The target is a bacterial zinc-binding dehydrogenase.

Target sequence: SQPEILVSGATGGVGSVAIQILRKIGYENITAIVRKEKQIEIAKKLGAKQVIIIEEDNKPLKKGIFDYFLDTVG

Starting minibinder sequence: SLSERLADVMASIFIIEARESGVDEERIEEFVEMFEKRRSERAEEALEELKEYLSSEPENLGEETLEKLEEFLAVMGEILEVIEEED

All structures and outcomes here are computed rather than measured, with each effect judged by comparing predicted interfaces.

Q: Binder Ile83, in helix 4, rests against target Val17. What does the mutation Ile83 to Leu do?

A: Predicted affinity is about the same, so the starting sequence remains the working design. Leucine also reaches Val17, and the two similarly sized hydrophobic side chains seem interchangeable here.

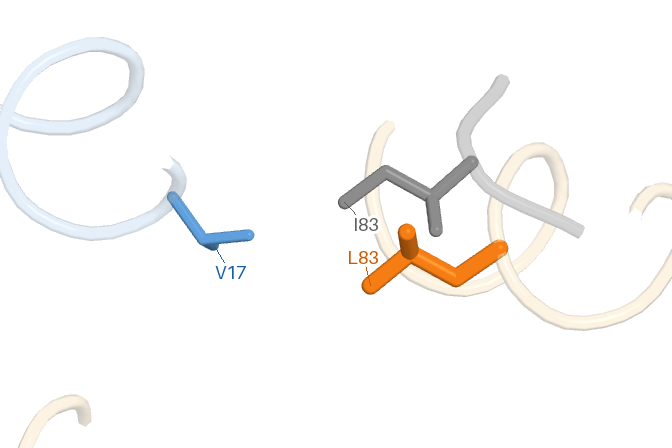
Ile83 to Leu beside target Val17, with the old side chain in gray, the new one in orange and target residues in blue. Dashes in these pictures mark polar contacts in a single prediction; the text counts only contacts that most of the models share.

Q: Binder Glu78, in helix 4, forms a salt bridge with target Lys24. How does Glu78 to Gln fare?

A: It ranks level with the working design and is not kept. Neutral glutamine only grazes Lys24, which suggests that the salt bridge adds little.

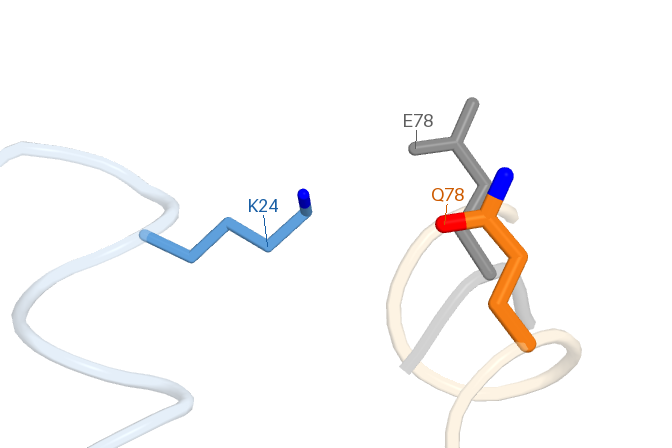
Glu78 to Gln, shown with target Lys24.

Q: In helix 1, binder Leu6 touches target Val17. What follows from Leu6 to Met?

A: The ranking hardly moves, and Leu6 stays. Methionine reaches both Val14 and Val17 of the target, but binder Val9 loses contact with target Ala18. The gain and loss may cancel.

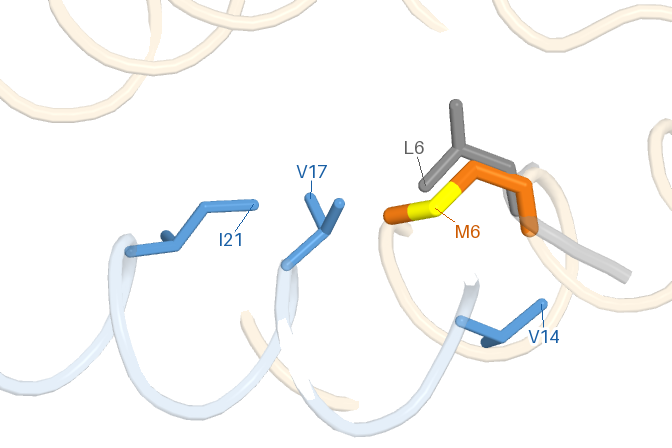
Leu6 to Met near target Val14, Val17 and Ile21.

Q: Binder Ile79, in helix 4, lies against target Ile21 and Lys24. What about Ile79 to Val?

A: By the model, binding is about equally likely, so Ile79 is retained. The shorter valine holds on to Ile21 and lets go of Lys24, a contact that appears dispensable.

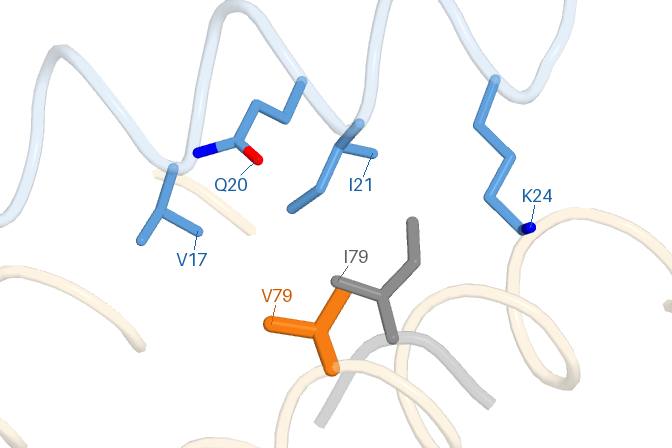
Ile79 to Val with target Val17, Gln20, Ile21 and Lys24.

Q: Binder Glu71, also in helix 4, has no consistent contact with the target. What happens with Glu71 to Tyr?

A: Predicted affinity rises, and Tyr71 joins the working design. The tyrosine hydrogen-bonds to the backbone of target Lys24 and leans on Ile25, while binder Phe72 gains contact with target Ile21. A hydrophobic ring tipped with a hydroxyl probably lets this idle position extend the interface.

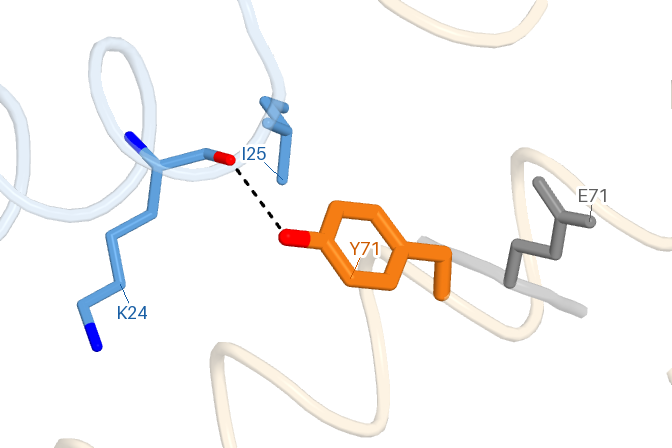
Glu71 to Tyr beside target Lys24 and Ile25.

Q: Binder Leu6 still touches target Val17. How does Leu6 to Val compare?

A: This variant ranks worse and is dropped. Valine makes no lasting contact with the target. It is probably too short to span a gap that leucine and methionine both cross.

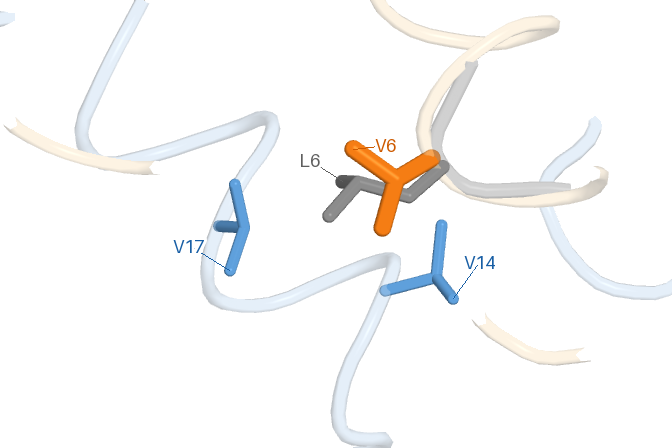
Leu6 to Val, drawn with target Val14 and Val17.

Q: Binder Val9, in helix 1, sits against target Val14 and Ala18. What is the effect of Val9 to Met?

A: The design ranks better, and Met9 is carried forward alongside Tyr71. Methionine keeps valine's contacts and stretches to target Ile21. Binder Leu6 now meets target Val14, and binder Val75 meets target Ile21. The longer, flexible side chain likely fills hydrophobic space that valine left open.

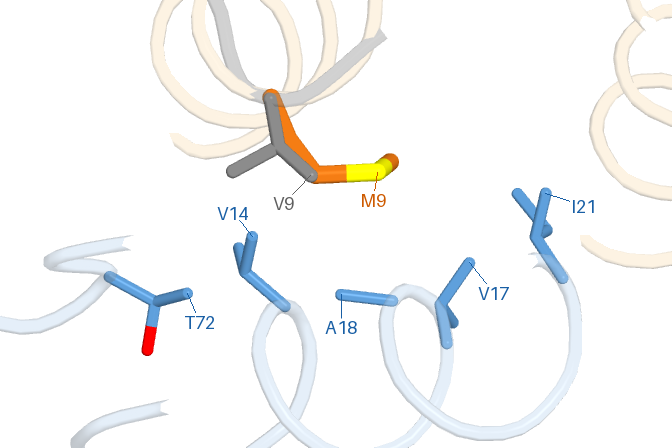
Val9 to Met among target Val14, Val17, Ala18, Ile21 and Thr72.

Q: Binder Arg5, in helix 1, lies against target Val14. What does Arg5 to Phe do?

A: Predicted affinity falls sharply, so Arg5 stays. The model cannot place this variant reliably, leaving no new contacts to interpret. A ring might seem a natural partner for valine, but arginine's shape or charge may matter more.

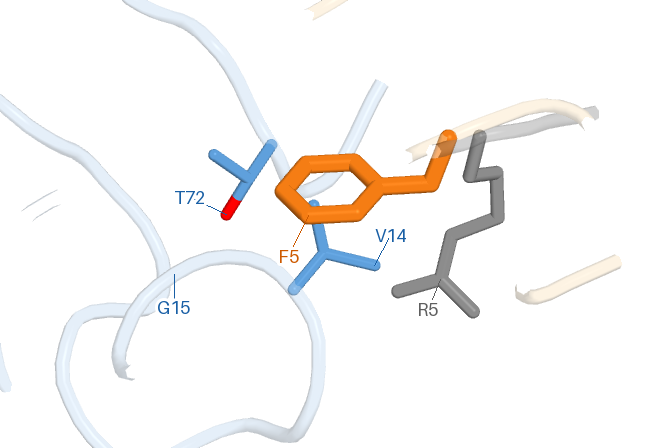
Arg5 to Phe, overlaid on the working design's pose, with target Val14, Gly15 and Thr72.

Q: Binder Met9 contacts target Val14, Ala18 and Ile21. How does Met9 to Glu fare?

A: By the model, the variant is far less likely to bind, and it is discarded. Its position on the target becomes uncertain. Burying a negative charge among nonpolar side chains would be costly, which is the likely cause.

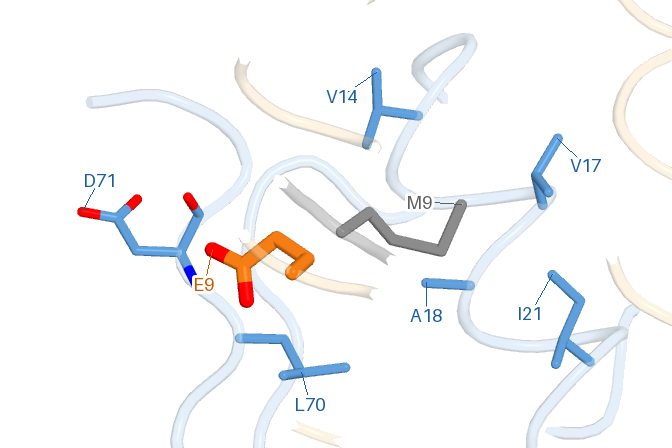
Met9 to Glu with target Val14, Val17, Ala18, Ile21, Leu70 and Asp71.

Q: Binder Glu17, in helix 1, rests on target Tyr27 and hydrogen-bonds to it. What comes of Glu17 to Gln?

A: Predicted affinity holds steady, and the working design keeps Glu17. Glutamine preserves both interactions with Tyr27, so a polar group seems sufficient without the charge.

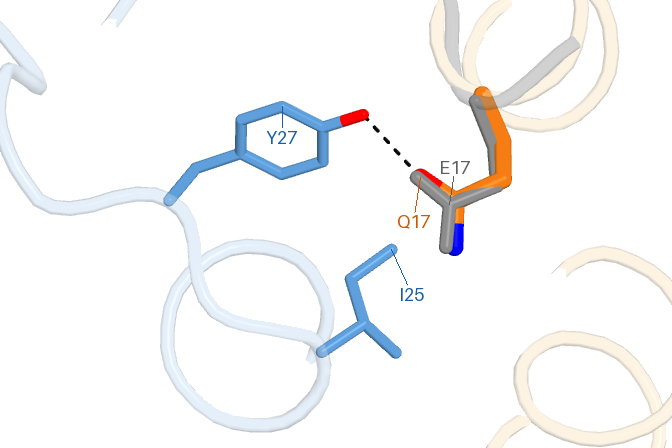
Glu17 to Gln beside target Ile25 and Tyr27.

Q: Starting from that same hydrogen-bonded contact with target Tyr27, what does binder Glu17 to Pro do?

A: It ranks far worse and is set aside. Proline still touches Tyr27, and binder Ile16 picks up target Ile5, but the hydrogen bond is gone. Proline also lacks the backbone NH that a helix relies on, so strain in helix 1 may share the blame.

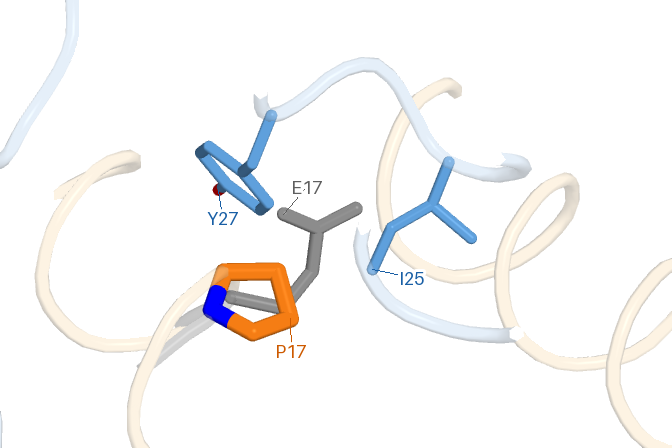
Glu17 to Pro, shown with target Ile25 and Tyr27.

Q: Binder Met9 lies against target Val14, Ala18 and Ile21. What happens with Met9 to Phe?

A: There is a large fall in predicted affinity, and Met9 remains. Phenylalanine keeps those contacts and adds target Leu70, so the contacts alone do not explain the result. A broad, rigid ring may fit poorly where methionine can bend.

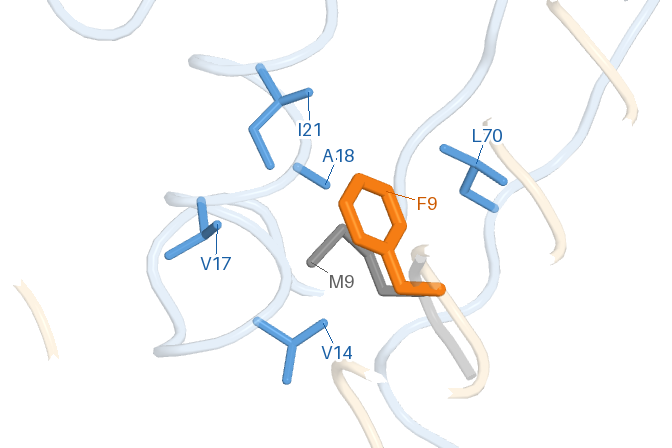
Met9 to Phe among target Val14, Val17, Ala18, Ile21 and Leu70.

Q: In the working design, binder Ile83 now just brushes target Val17. What about Ile83 to Thr?

A: The model makes binding less likely, so Ile83 is kept. Threonine's contact with Val17 is equally faint, which leaves the drop unexplained. Since leucine was tolerated earlier, a sizeable hydrophobic residue here may help support the binder's own fold.

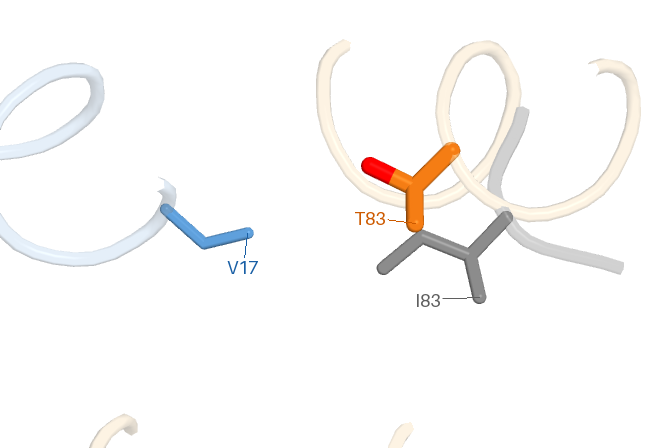
Ile83 to Thr near target Val17.

Q: With binder Met9 touching target Val14, Ala18 and Ile21, what follows from Met9 to Tyr?

A: The ranking is much worse, and the mutation is not adopted. Tyrosine keeps Val14 but leaves Ala18 and Ile21 for target Asp71 and Thr72, hydrogen-bonding to the Asp71 backbone. Binder Leu2 gains target Val14, while binder Leu6 loses it and binder Val75 loses target Ile21. As with phenylalanine, the ring probably suits this space poorly, and the new hydrogen bond does not compensate.

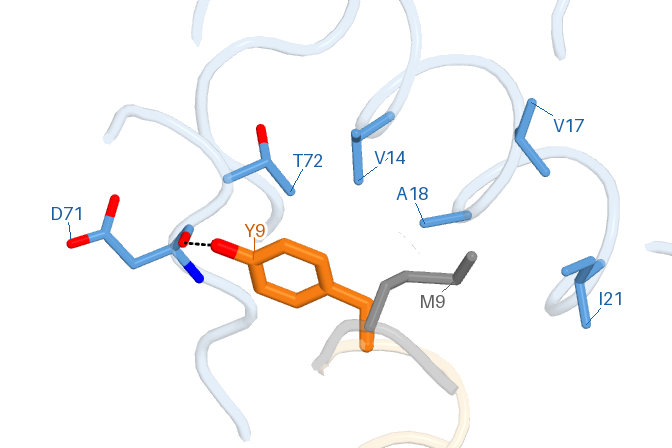
Met9 to Tyr with target Val14, Val17, Ala18, Ile21, Asp71 and Thr72.

Q: Binder Leu6 now rests on target Val14. How does Leu6 to Tyr compare?

A: Predicted affinity falls, leaving Leu6 in place. Tyrosine reaches target Val14 and Val17, but binder Ile16 loses target Leu70 and binder Val75 loses target Ile21. Its bulk may shift the binder enough to loosen the packing elsewhere.

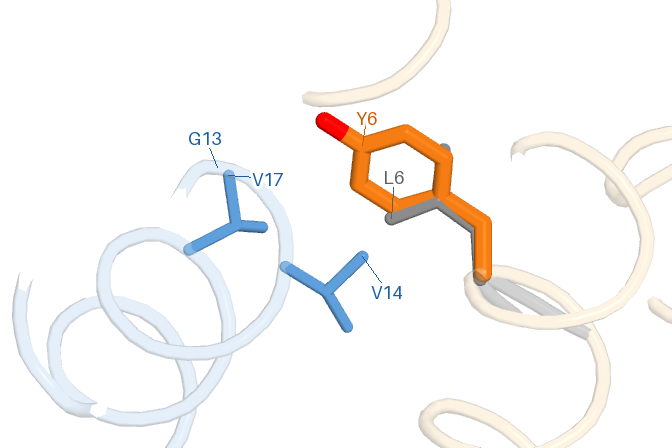
Leu6 to Tyr beside target Gly13, Val14 and Val17.

Q: Binder Arg5 contacts target Val14. What is the effect of Arg5 to Met?

A: This variant is much less likely to bind, by the model, and Arg5 is retained. No dependable binding arrangement emerges. Both a flexible and a rigid nonpolar replacement fare badly, which points to arginine's charged, polar tip, although the Val14 contact does not reveal its role.

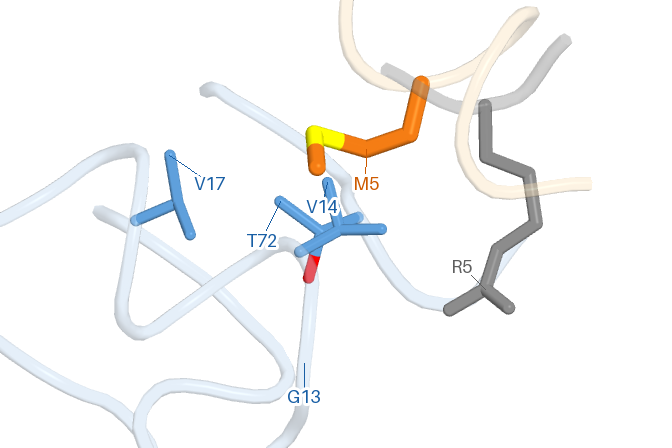
Arg5 to Met, superimposed on the working design's pose, with target Gly13, Val14, Val17 and Thr72.

Q: Binder Met9 nestles against target Val14, Ala18 and Ile21. What does Met9 to Arg do?

A: Predicted affinity falls steeply, so the working design keeps Met9. The model finds no convincing placement for the variant. Arginine is long and flexible like methionine, but this nonpolar patch seems to accept a positive charge no better than a negative one.

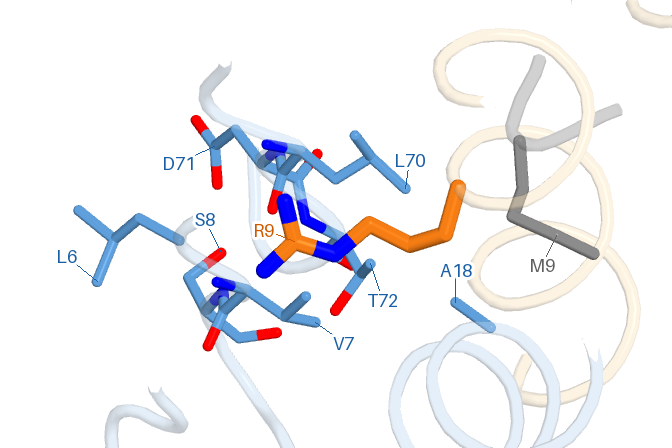
Met9 to Arg with target Leu6, Val7, Ser8, Ala18, Leu70, Asp71 and Thr72.

The best design overall carries Glu71 to Tyr and Val9 to Met. It ranks far better than the start, and its interface is predicted with confidence.

Final sequence: SLSERLADMMASIFIIEARESGVDEERIEEFVEMFEKRRSERAEEALEELKEYLSSEPENLGEETLEKLEYFLAVMGEILEVIEEED

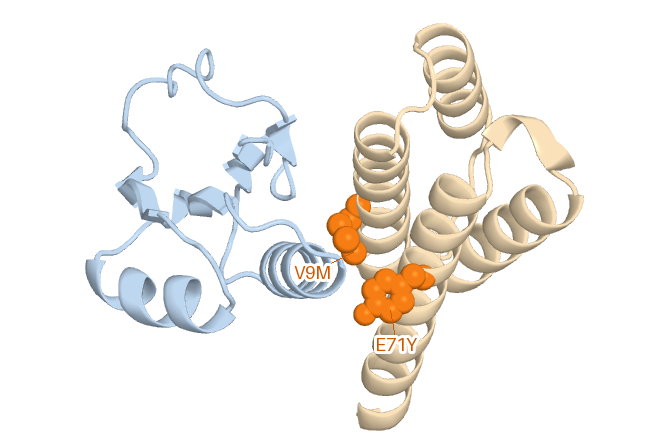
The whole final complex, with the target in pale blue, the binder in pale orange and the changed side chains, Met9 and Tyr71, as orange spheres.

The predictions favor a binder that covers the hydrophobic face of the target helix formed by Val14, Ala18, Ile21, Leu22 and Ile25. From binder helix 1, Leu6, Met9 and Ile13 cover much of it. Position 9 does best with methionine, long, flexible and nonpolar, while position 6 suits leucine or methionine. Position 5 favors arginine, for reasons that remain unclear.

Further along helix 1, binder Ile16, Glu17, Arg19 and Glu20 meet the target around Tyr27, Tyr68 and Leu70. Position 17 favors a helix-compatible hydrogen-bonding residue, either glutamate or glutamine. Positions 13, 16, 19 and 20 were not varied, so their preferences are untested.

From helix 4, binder Tyr71, Phe72, Val75, Met76 and Ile79 gather around target Ile21, Lys24 and Ile25. Tyrosine is favored over glutamate at 71. It keeps its Ile25 contact in the final model, though its hydrogen bond does not persist. Position 79 tolerates valine, position 83 prefers isoleucine or leucine, and the salt bridge from position 78 appears optional.

The predictions argue against charges or aromatic rings at binder position 9, nonpolar replacements for Arg5, a short or bulky residue at 6, proline at 17 and threonine at 83. They favor extra contacts when the new side chain fits without disturbing the packing around it.